How does a binder grip a surface where acidic side chains sit right beside hydrophobic ones? That is the problem at this site on a DUF2922 domain-containing protein from Staphylococcus, where a helix, a strand and several loops come together. The binder is a nanobody of 118 residues.

Target sequence: MSQTLELIFNDAVNKAIKLPLPKIEHFVNESAVKEGMTKIIDLDILRPKSGIPTSIHSAQIIDKSTKLIFEN

Starting nanobody: QVQLVESGGGMVQPGGSLRLSCAASGFTFEPDFMSWVRRAPGKGPEWVSTINVRSGRTNYADSVKGRFTISRDNAKNTLYLQMNSLKPEDTALYYCAAPYKLTGRTHWGQGTQVTVSS

Computed backbone of the complex, before any changes:
């Protein structure tokens, strides 16, 4: 089972910019995540097609599992 | 309180130029970025350009790259957008915006109208 930390930023028109960080293996806390997100903004390195990230919005952990029902 | 006042809009023929200004006042903290956003009739907001206030690094939407130039006079707290080679599709209400990094709160101006028609 693997978890993805998804960081969500706003661009200048309040559209979401999502940055997935796959295969996280340790505890994350709100303070550390916010600090990391602001450093990403400060480095000014993300260049999505629709704009650049200028503020933080949210972060979430995505945890997916699959159960095989049938296989021939 | 924070105020952003745009000016410099008007009517211009295709191929013409305009320079927009955004006078900024009332900030407790210098914003990290300032942006131009436009809204064409019947359309949602479209990002145009952003300047990093500290570094001066600029970014542009593909639709305006090479034709528009964002700049800022730090001494006057004034943001500019030089618009050259204007096209009818540039017709829009142009806003300046100043987001706060940690809260996601954005300060907006009232907008200045740019109309490009023959």
């Amino acid at each position: 089972m693997s978890q993805t930390l998804e960081l969500i930023f706003n661009d200048a028109v309040n559209k979401a910019i999502k940055l997935p960080l796959p295969k996280i293996e340790h505890f994350v806390n709100e303070s550390a995540v916010k600090e990391g997100m602001t450093k990403i903004i400060d480095l000014d390195i993300l260049r999505p097609k629709s704009g650049i990230p200028t503020s933080i919005h949210s972060a979430q952990i995505i945890d997916k599992s699959t159960k095989l029902i049938f296989e021939n | 309180q924070v105020q952003l006042v745009e000016s410099g809009g008007g009517m211009v023929q295709p191929g013409g130029s305009l320079r927009l200004s955004c006078a900024a006042s009332g900030f407790t903290f210098e914003p990290d970025f300032m942006s131009w956003v436009r809204r064409a009739p019947g359309k949602g907001p479209e990002w145009v350009s952003t300047i990093n206030v500290r570094s001066g690094r600029t970014n542009y939407a593909d639709s305006v790259k090479g034709r528009f130039t964002i700049s800022r006079d730090n001494a006057k707290n004034t943001l500019y957008l030089q618009m050259n080679s204007l096209k009818p599709e540039d017709t829009a209400l142009y806003y300046c915006a100043a987001p706060y990094k940690l809260t996601g709160r954005t300060h907006w101006g009232q907008g200045t109208q740019v109309t490009v028609s023959s």

Every structure and outcome here comes from a prediction model rather than a measurement, and real binding may differ. Numbering runs sequentially along each chain, without an antibody scheme. All substitutions are in the nanobody, and each mutant is made from and compared with the baseline, the best design so far.

## Positions 33 and 52

In CDR1, F33 rests against target I41, D44, I52 and T54, while N52 in CDR2 hydrogen-bonds to target D44. With F to L at position 33 and N to R at position 52, does predicted binding match, exceed or fall short of the start?

It exceeds it, and this mutant becomes the baseline. L33 touches only target T54, but R52 forms a salt bridge with target D44 and a hydrogen bond to the backbone of I41. The charge pair may outweigh the lost packing, though neither substitution is tested alone.

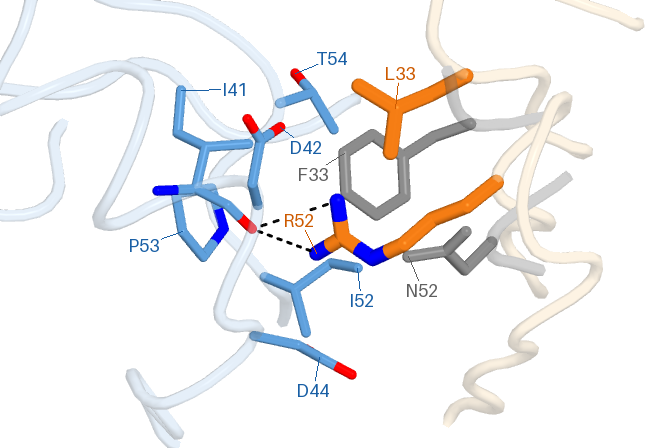
F to L at position 33 and N to R at position 52, old side chains gray and new ones orange, with target I41, D44, I52 and T54 in blue. Each close-up shows one of several predicted models, with close polar atoms joined by dashes; the text goes by what most predictions agree on, which may be fewer bonds.

## Position 102

L102 in CDR3 leans on T38 of the target helix. Is L to R at position 102 bad news?

Yes, predicted binding suffers badly, and no reliable complex emerges. With these neighbours, arginine may not make up for leucine's nonpolar contact.

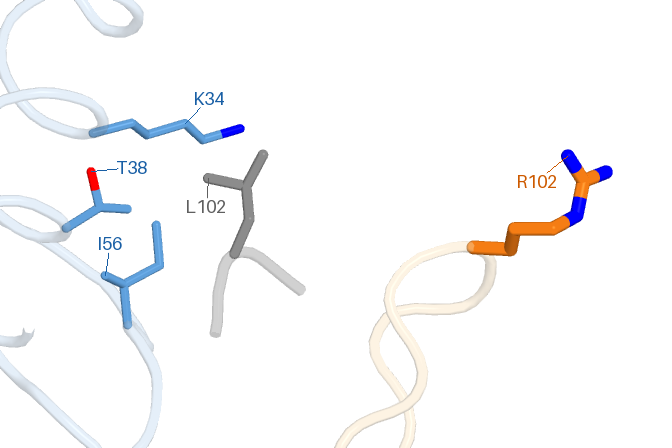
L to R at position 102, overlaid on the baseline pose near target K34, T38 and I56.

## Positions 30 and 102

E30 in CDR1 has no steady partner, and L102 touches target T38. Is there any benefit from E to P at position 30 with L to R at position 102?

None: the pair is a predicted liability. The nanobody's placement is uncertain, so contacts cannot explain the loss.

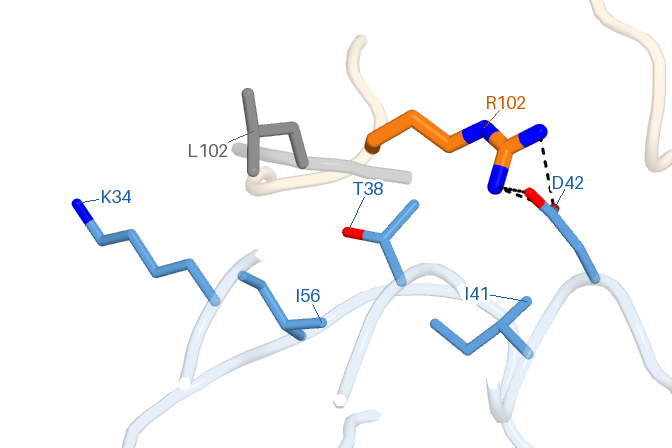
L to R at position 102, near target T38, I41 and D42.

## Position 101

K101 in CDR3 lies against target T38 and I41, pairs with D42, and shares a backbone hydrogen bond with I56. What is the call on K to D at position 101: keep, cut or indifferent?

Cut, since modelled binding worsens sharply. No dependable arrangement is found, but aspartate would probably repel target D42 where lysine attracts it.

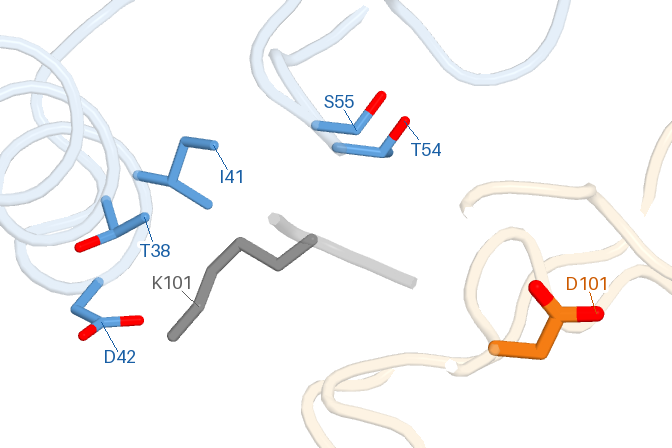
K to D at position 101, overlaid on the baseline pose near target T38, I41 and D42.

## Position 52

R52 engages target D44 and the backbone of I41. Is binding stronger or weaker after R to Q at position 52?

Much weaker, the model predicts, with no clear docking. Glutamine's shorter, polar side chain may fit less well against this target loop.

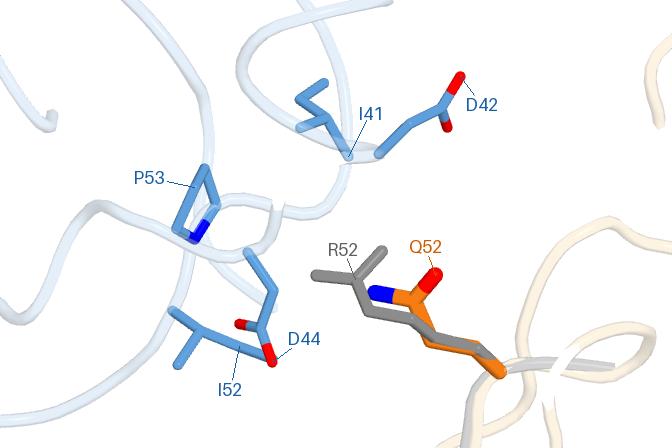
R to Q at position 52, overlaid on the baseline pose near target I41 and D44.

## Positions 57 and 101

R57 in CDR2 pairs with target D44, close to the target's positive R47, and K101 pairs with target D42. True or false: R to H at position 57 with K to D at position 101 leaves binding about equal?

False; it is predicted to be far worse, with no settled complex. The change at 101 is very damaging alone, so histidine's share is unknown.

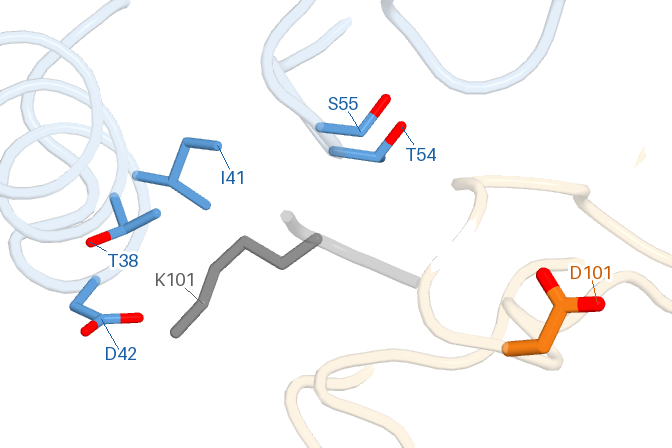
K to D at position 101, overlaid on the baseline pose beside target T38 and D42.

## Positions 59, 102 and 104

N59 touches target I52, L102 touches target T38, and G104 grazes target N10, S55 and I56. Does a mutant with N to A at position 59, L to Y at position 102 and G to N at position 104 retain the baseline's binding?

It falls far short in the prediction. Its position on the target is unresolved, and no one substitution can be blamed.

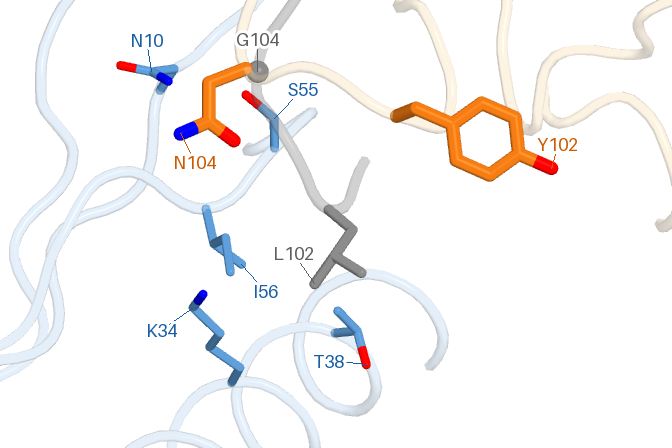
G to N at position 104 and L to Y at position 102, overlaid on the baseline pose near target N10, T38 and I56.

## Positions 52, 57 and 104

R52 and R57 both pair with target D44, while G104 skims the target strand. Do R to T at position 52, R to F at position 57 and G to E at position 104 spell trouble?

Yes, expected binding drops steeply, leaving no trustworthy contacts. Removing two positive charges and adding a negative one probably suits this acidic site poorly.

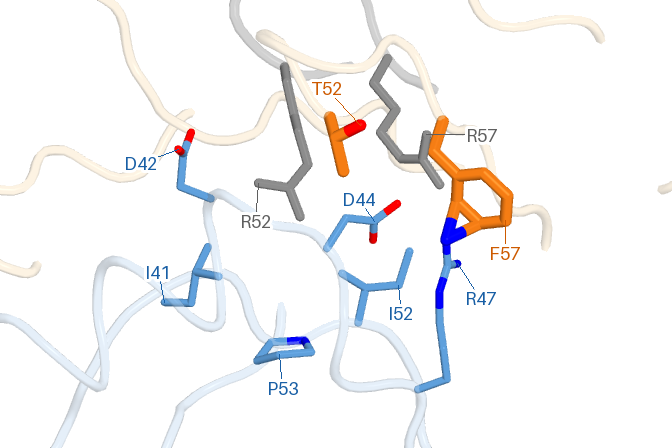
R to T at position 52 and R to F at position 57, near target D44 and R47.

## Position 57

R57 sits near both the target's negative D44 and its positive R47. Is anything gained by R to Y at position 57?

No, it is a large predicted liability, and the docking becomes doubtful. The salt bridge seems to be worth more than any relief from the nearby like charge.

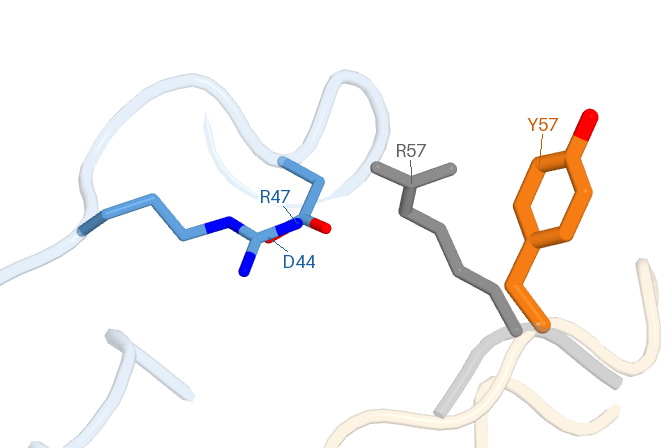
R to Y at position 57, with target D44 and R47.

## Position 50

T50 in CDR2 rests on target I52. Should T to W at position 50 be kept or cut?

Cut; computed binding is far worse. The model cannot place this mutant reliably, perhaps because the bulky indole overfills a space that fits threonine.

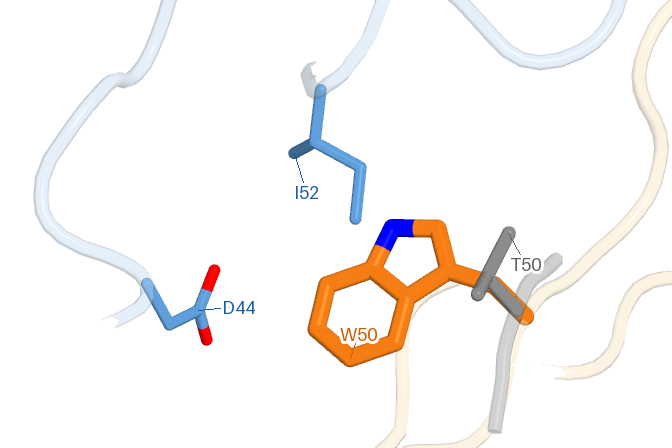
T to W at position 50, with target D44 and I52.

## Methionine at position 52

R52 lies along target D44, pairs with its charge and hydrogen-bonds to the backbone of I41. Which word fits binding after R to M at position 52, stronger or weaker?

Neither: it is predicted to be about equal, and the baseline keeps arginine. M52 loses both polar interactions but still presses against target D44. Packing by a long, flexible side chain may therefore matter more here than charge.

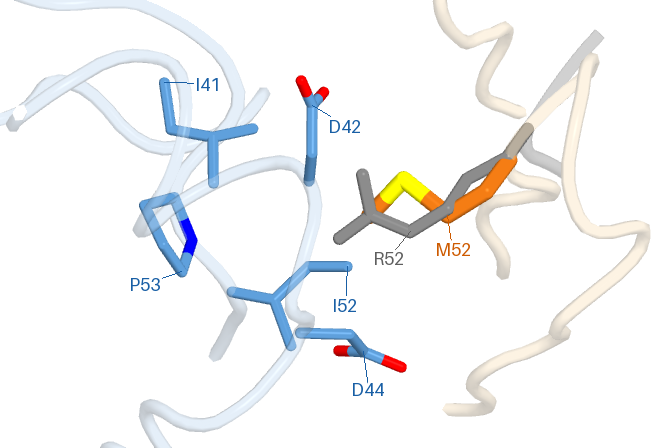
R to M at position 52, near target I41, D42 and D44.

## Positions 52 and 104

R52 holds target I41 and D44, and G104 brushes target N10, S55 and I56. Is it true that R to I at position 52 with G to L at position 104 makes little difference?

No, modelled binding is far worse, without a convincing complex. Branching at 52 or bulk at 104 could be responsible.

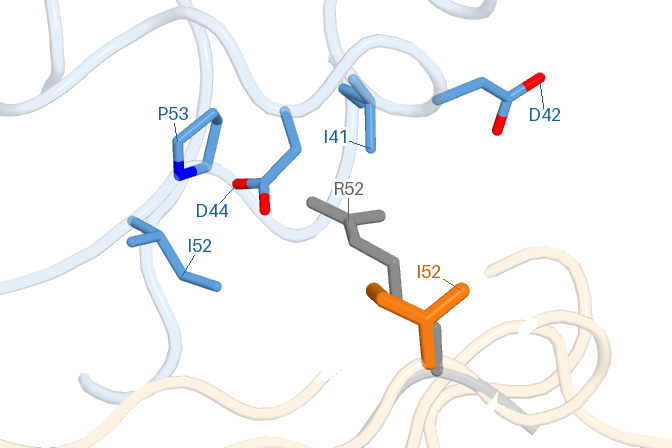
R to I at position 52, overlaid on the baseline pose near target I41 and D44.

## Positions 33, 52 and 102

L33 touches target T54, R52 pairs with target D44, and L102 meets target T38. How does binding compare with the baseline after L to Q at position 33, R to N at position 52 and L to D at position 102?

It is expected to fall far short, and no firm placement appears. Lost nonpolar packing and an added acid near the target's acidic helix may both contribute.

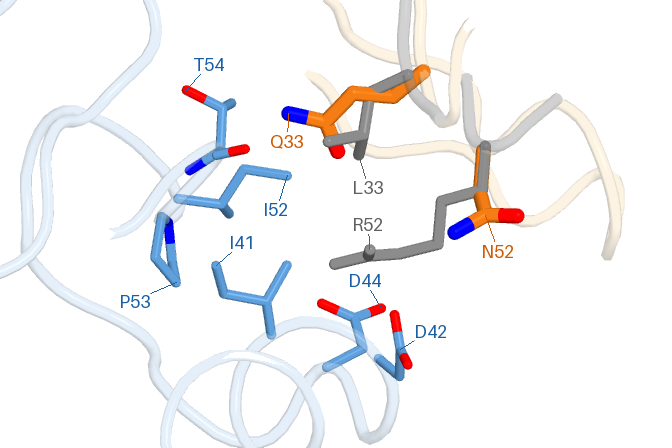
L to Q at position 33 and R to N at position 52, overlaid on the baseline pose near target D44 and T54.

## Positions 33, 99 and 102

L33 and CDR3's P99 both touch target T54, and L102 touches target T38. Are L to F at position 33, P to H at position 99 and L to R at position 102 bad news?

No, good news: predicted binding rises greatly, and all three enter the baseline. F33 adds target I41, H99 adds target A12, and R102 forms a salt bridge with target E35 while keeping T38. Binder W47 loses target I52, and K101 loses target I41. Since R102 alone is harmful, it probably needs F33, H99 or both to position it, though the credit cannot be divided.

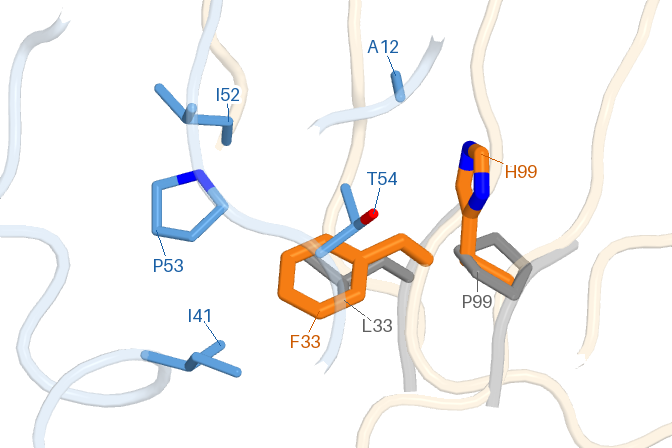
L to F at position 33 and P to H at position 99, near target A12, I41 and T54.

## Position 105

R105 in CDR3 makes no lasting contact with the target. Does R to I at position 105 bring any benefit?

None; the predicted loss is large and the complex uncertain. Contacts do not explain this, although loop shape or overall charge might.

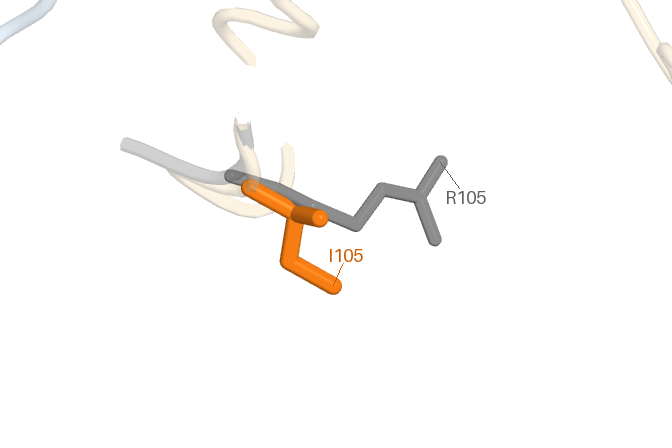
R to I at position 105, overlaid on the baseline pose, with no target residue close enough to draw.

## Position 30

E30 still has no steady target partner. Is E to P at position 30 one to keep or cut?

Keep; modelled binding improves, and the baseline takes it on. P30 has no steady partner either, but N59 gains a hydrogen bond to target D44 and K101 regains target I41. Proline may stiffen CDR1, or shedding a negative charge may help near an acidic site.

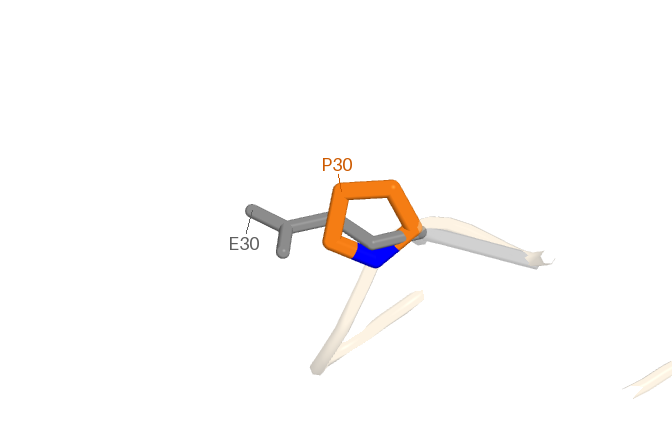
E to P at position 30, with no target residue close enough to draw.

## Position 100

Y100 in CDR3 only brushes target T54 and S55. Does Y to D at position 100 make binding stronger or weaker?

Far weaker in the model, with no secure docking. Such light contacts hardly explain it, but the ring may support the loop, or the added acid may be unwelcome.

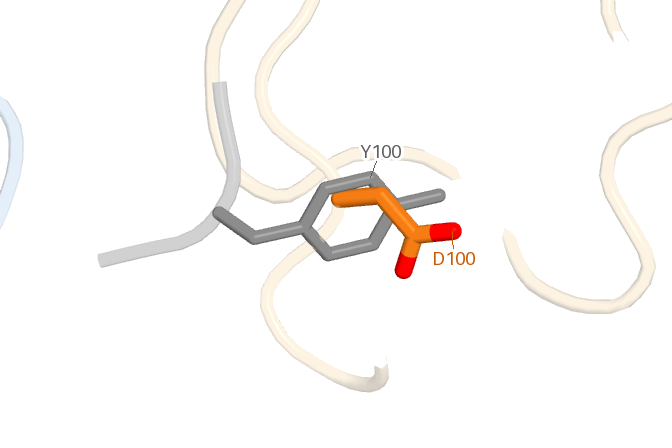
Y to D at position 100, overlaid on the baseline pose, with no target residue close enough to draw.

## Positions 52, 57 and 99

R52 and R57 pair with target D44, and H99 touches target A12 and T54. True or false: binding stays level with R to G at position 52, R to S at position 57 and H to Y at position 99?

False; computed binding is far worse, and the interface is undefined. Losing both long side chains at target D44 is a likely cause, though tyrosine may contribute.

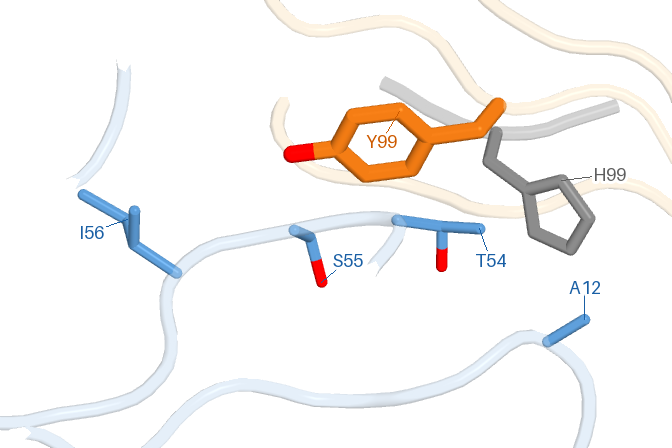
H to Y at position 99, overlaid on the baseline pose near target A12 and T54.

## Positions 99, 101 and 102

H99 touches target A12 and T54, while K101 and R102 pair with target D42 and E35 respectively. With H to P at position 99, K to V at position 101 and R to L at position 102, does binding match, exceed or fall short of the baseline?

It is predicted to fall short. P99 loses target A12, and L102 only grazes target T38 and I56. V101 keeps target I41 and the backbone bond to I56, but both salt bridges vanish, which probably accounts for part of the loss.

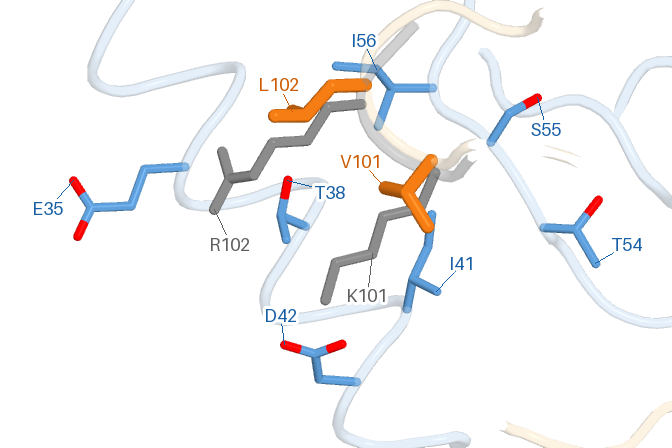
K to V at position 101 and R to L at position 102, near target E35, T38, D42 and I56.

## The resulting design

Which design comes out best? It carries E to P at position 30, N to R at position 52, P to H at position 99 and L to R at position 102. Its interface is confidently modelled, and its predicted binding is far better than the start's.

Final nanobody: QVQLVESGGGMVQPGGSLRLSCAASGFTFPPDFMSWVRRAPGKGPEWVSTIRVRSGRTNYADSVKGRFTISRDNAKNTLYLQMNSLKPEDTALYYCAAHYKRTGRTHWGQGTQVTVSS

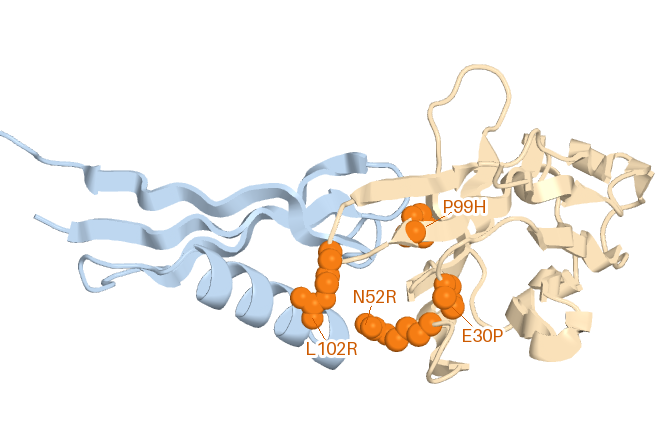
The whole final complex, with the target pale blue, the nanobody pale orange and the side chains that differ from the start as orange spheres.

## What does this target want from a binder?

The predictions favor long, positive side chains facing the target's acids: binder R52 and R57 at target D44, K101 at target D42, and R102 at target E35. Methionine serves about as well at 52, and R102 is favored only in the company of F33 and H99. Position 101 also ties its backbone to target I56.

Around these charges, the predictions favor close packing. The rings of F33 and H99 cover target I41, T54 and A12, while the small T50 and N59 meet target I52. In the framework, V37 and P45 rest on target V13, and W47 on target A12, G51 and I52. Proline is preferred to glutamate at 30.

They argue against aspartate at binder position 100 or 101, tryptophan at 50, glutamine at 52, tyrosine at 57 and isoleucine at 105. Y100 and R105 are best kept, even though they make little or no direct contact.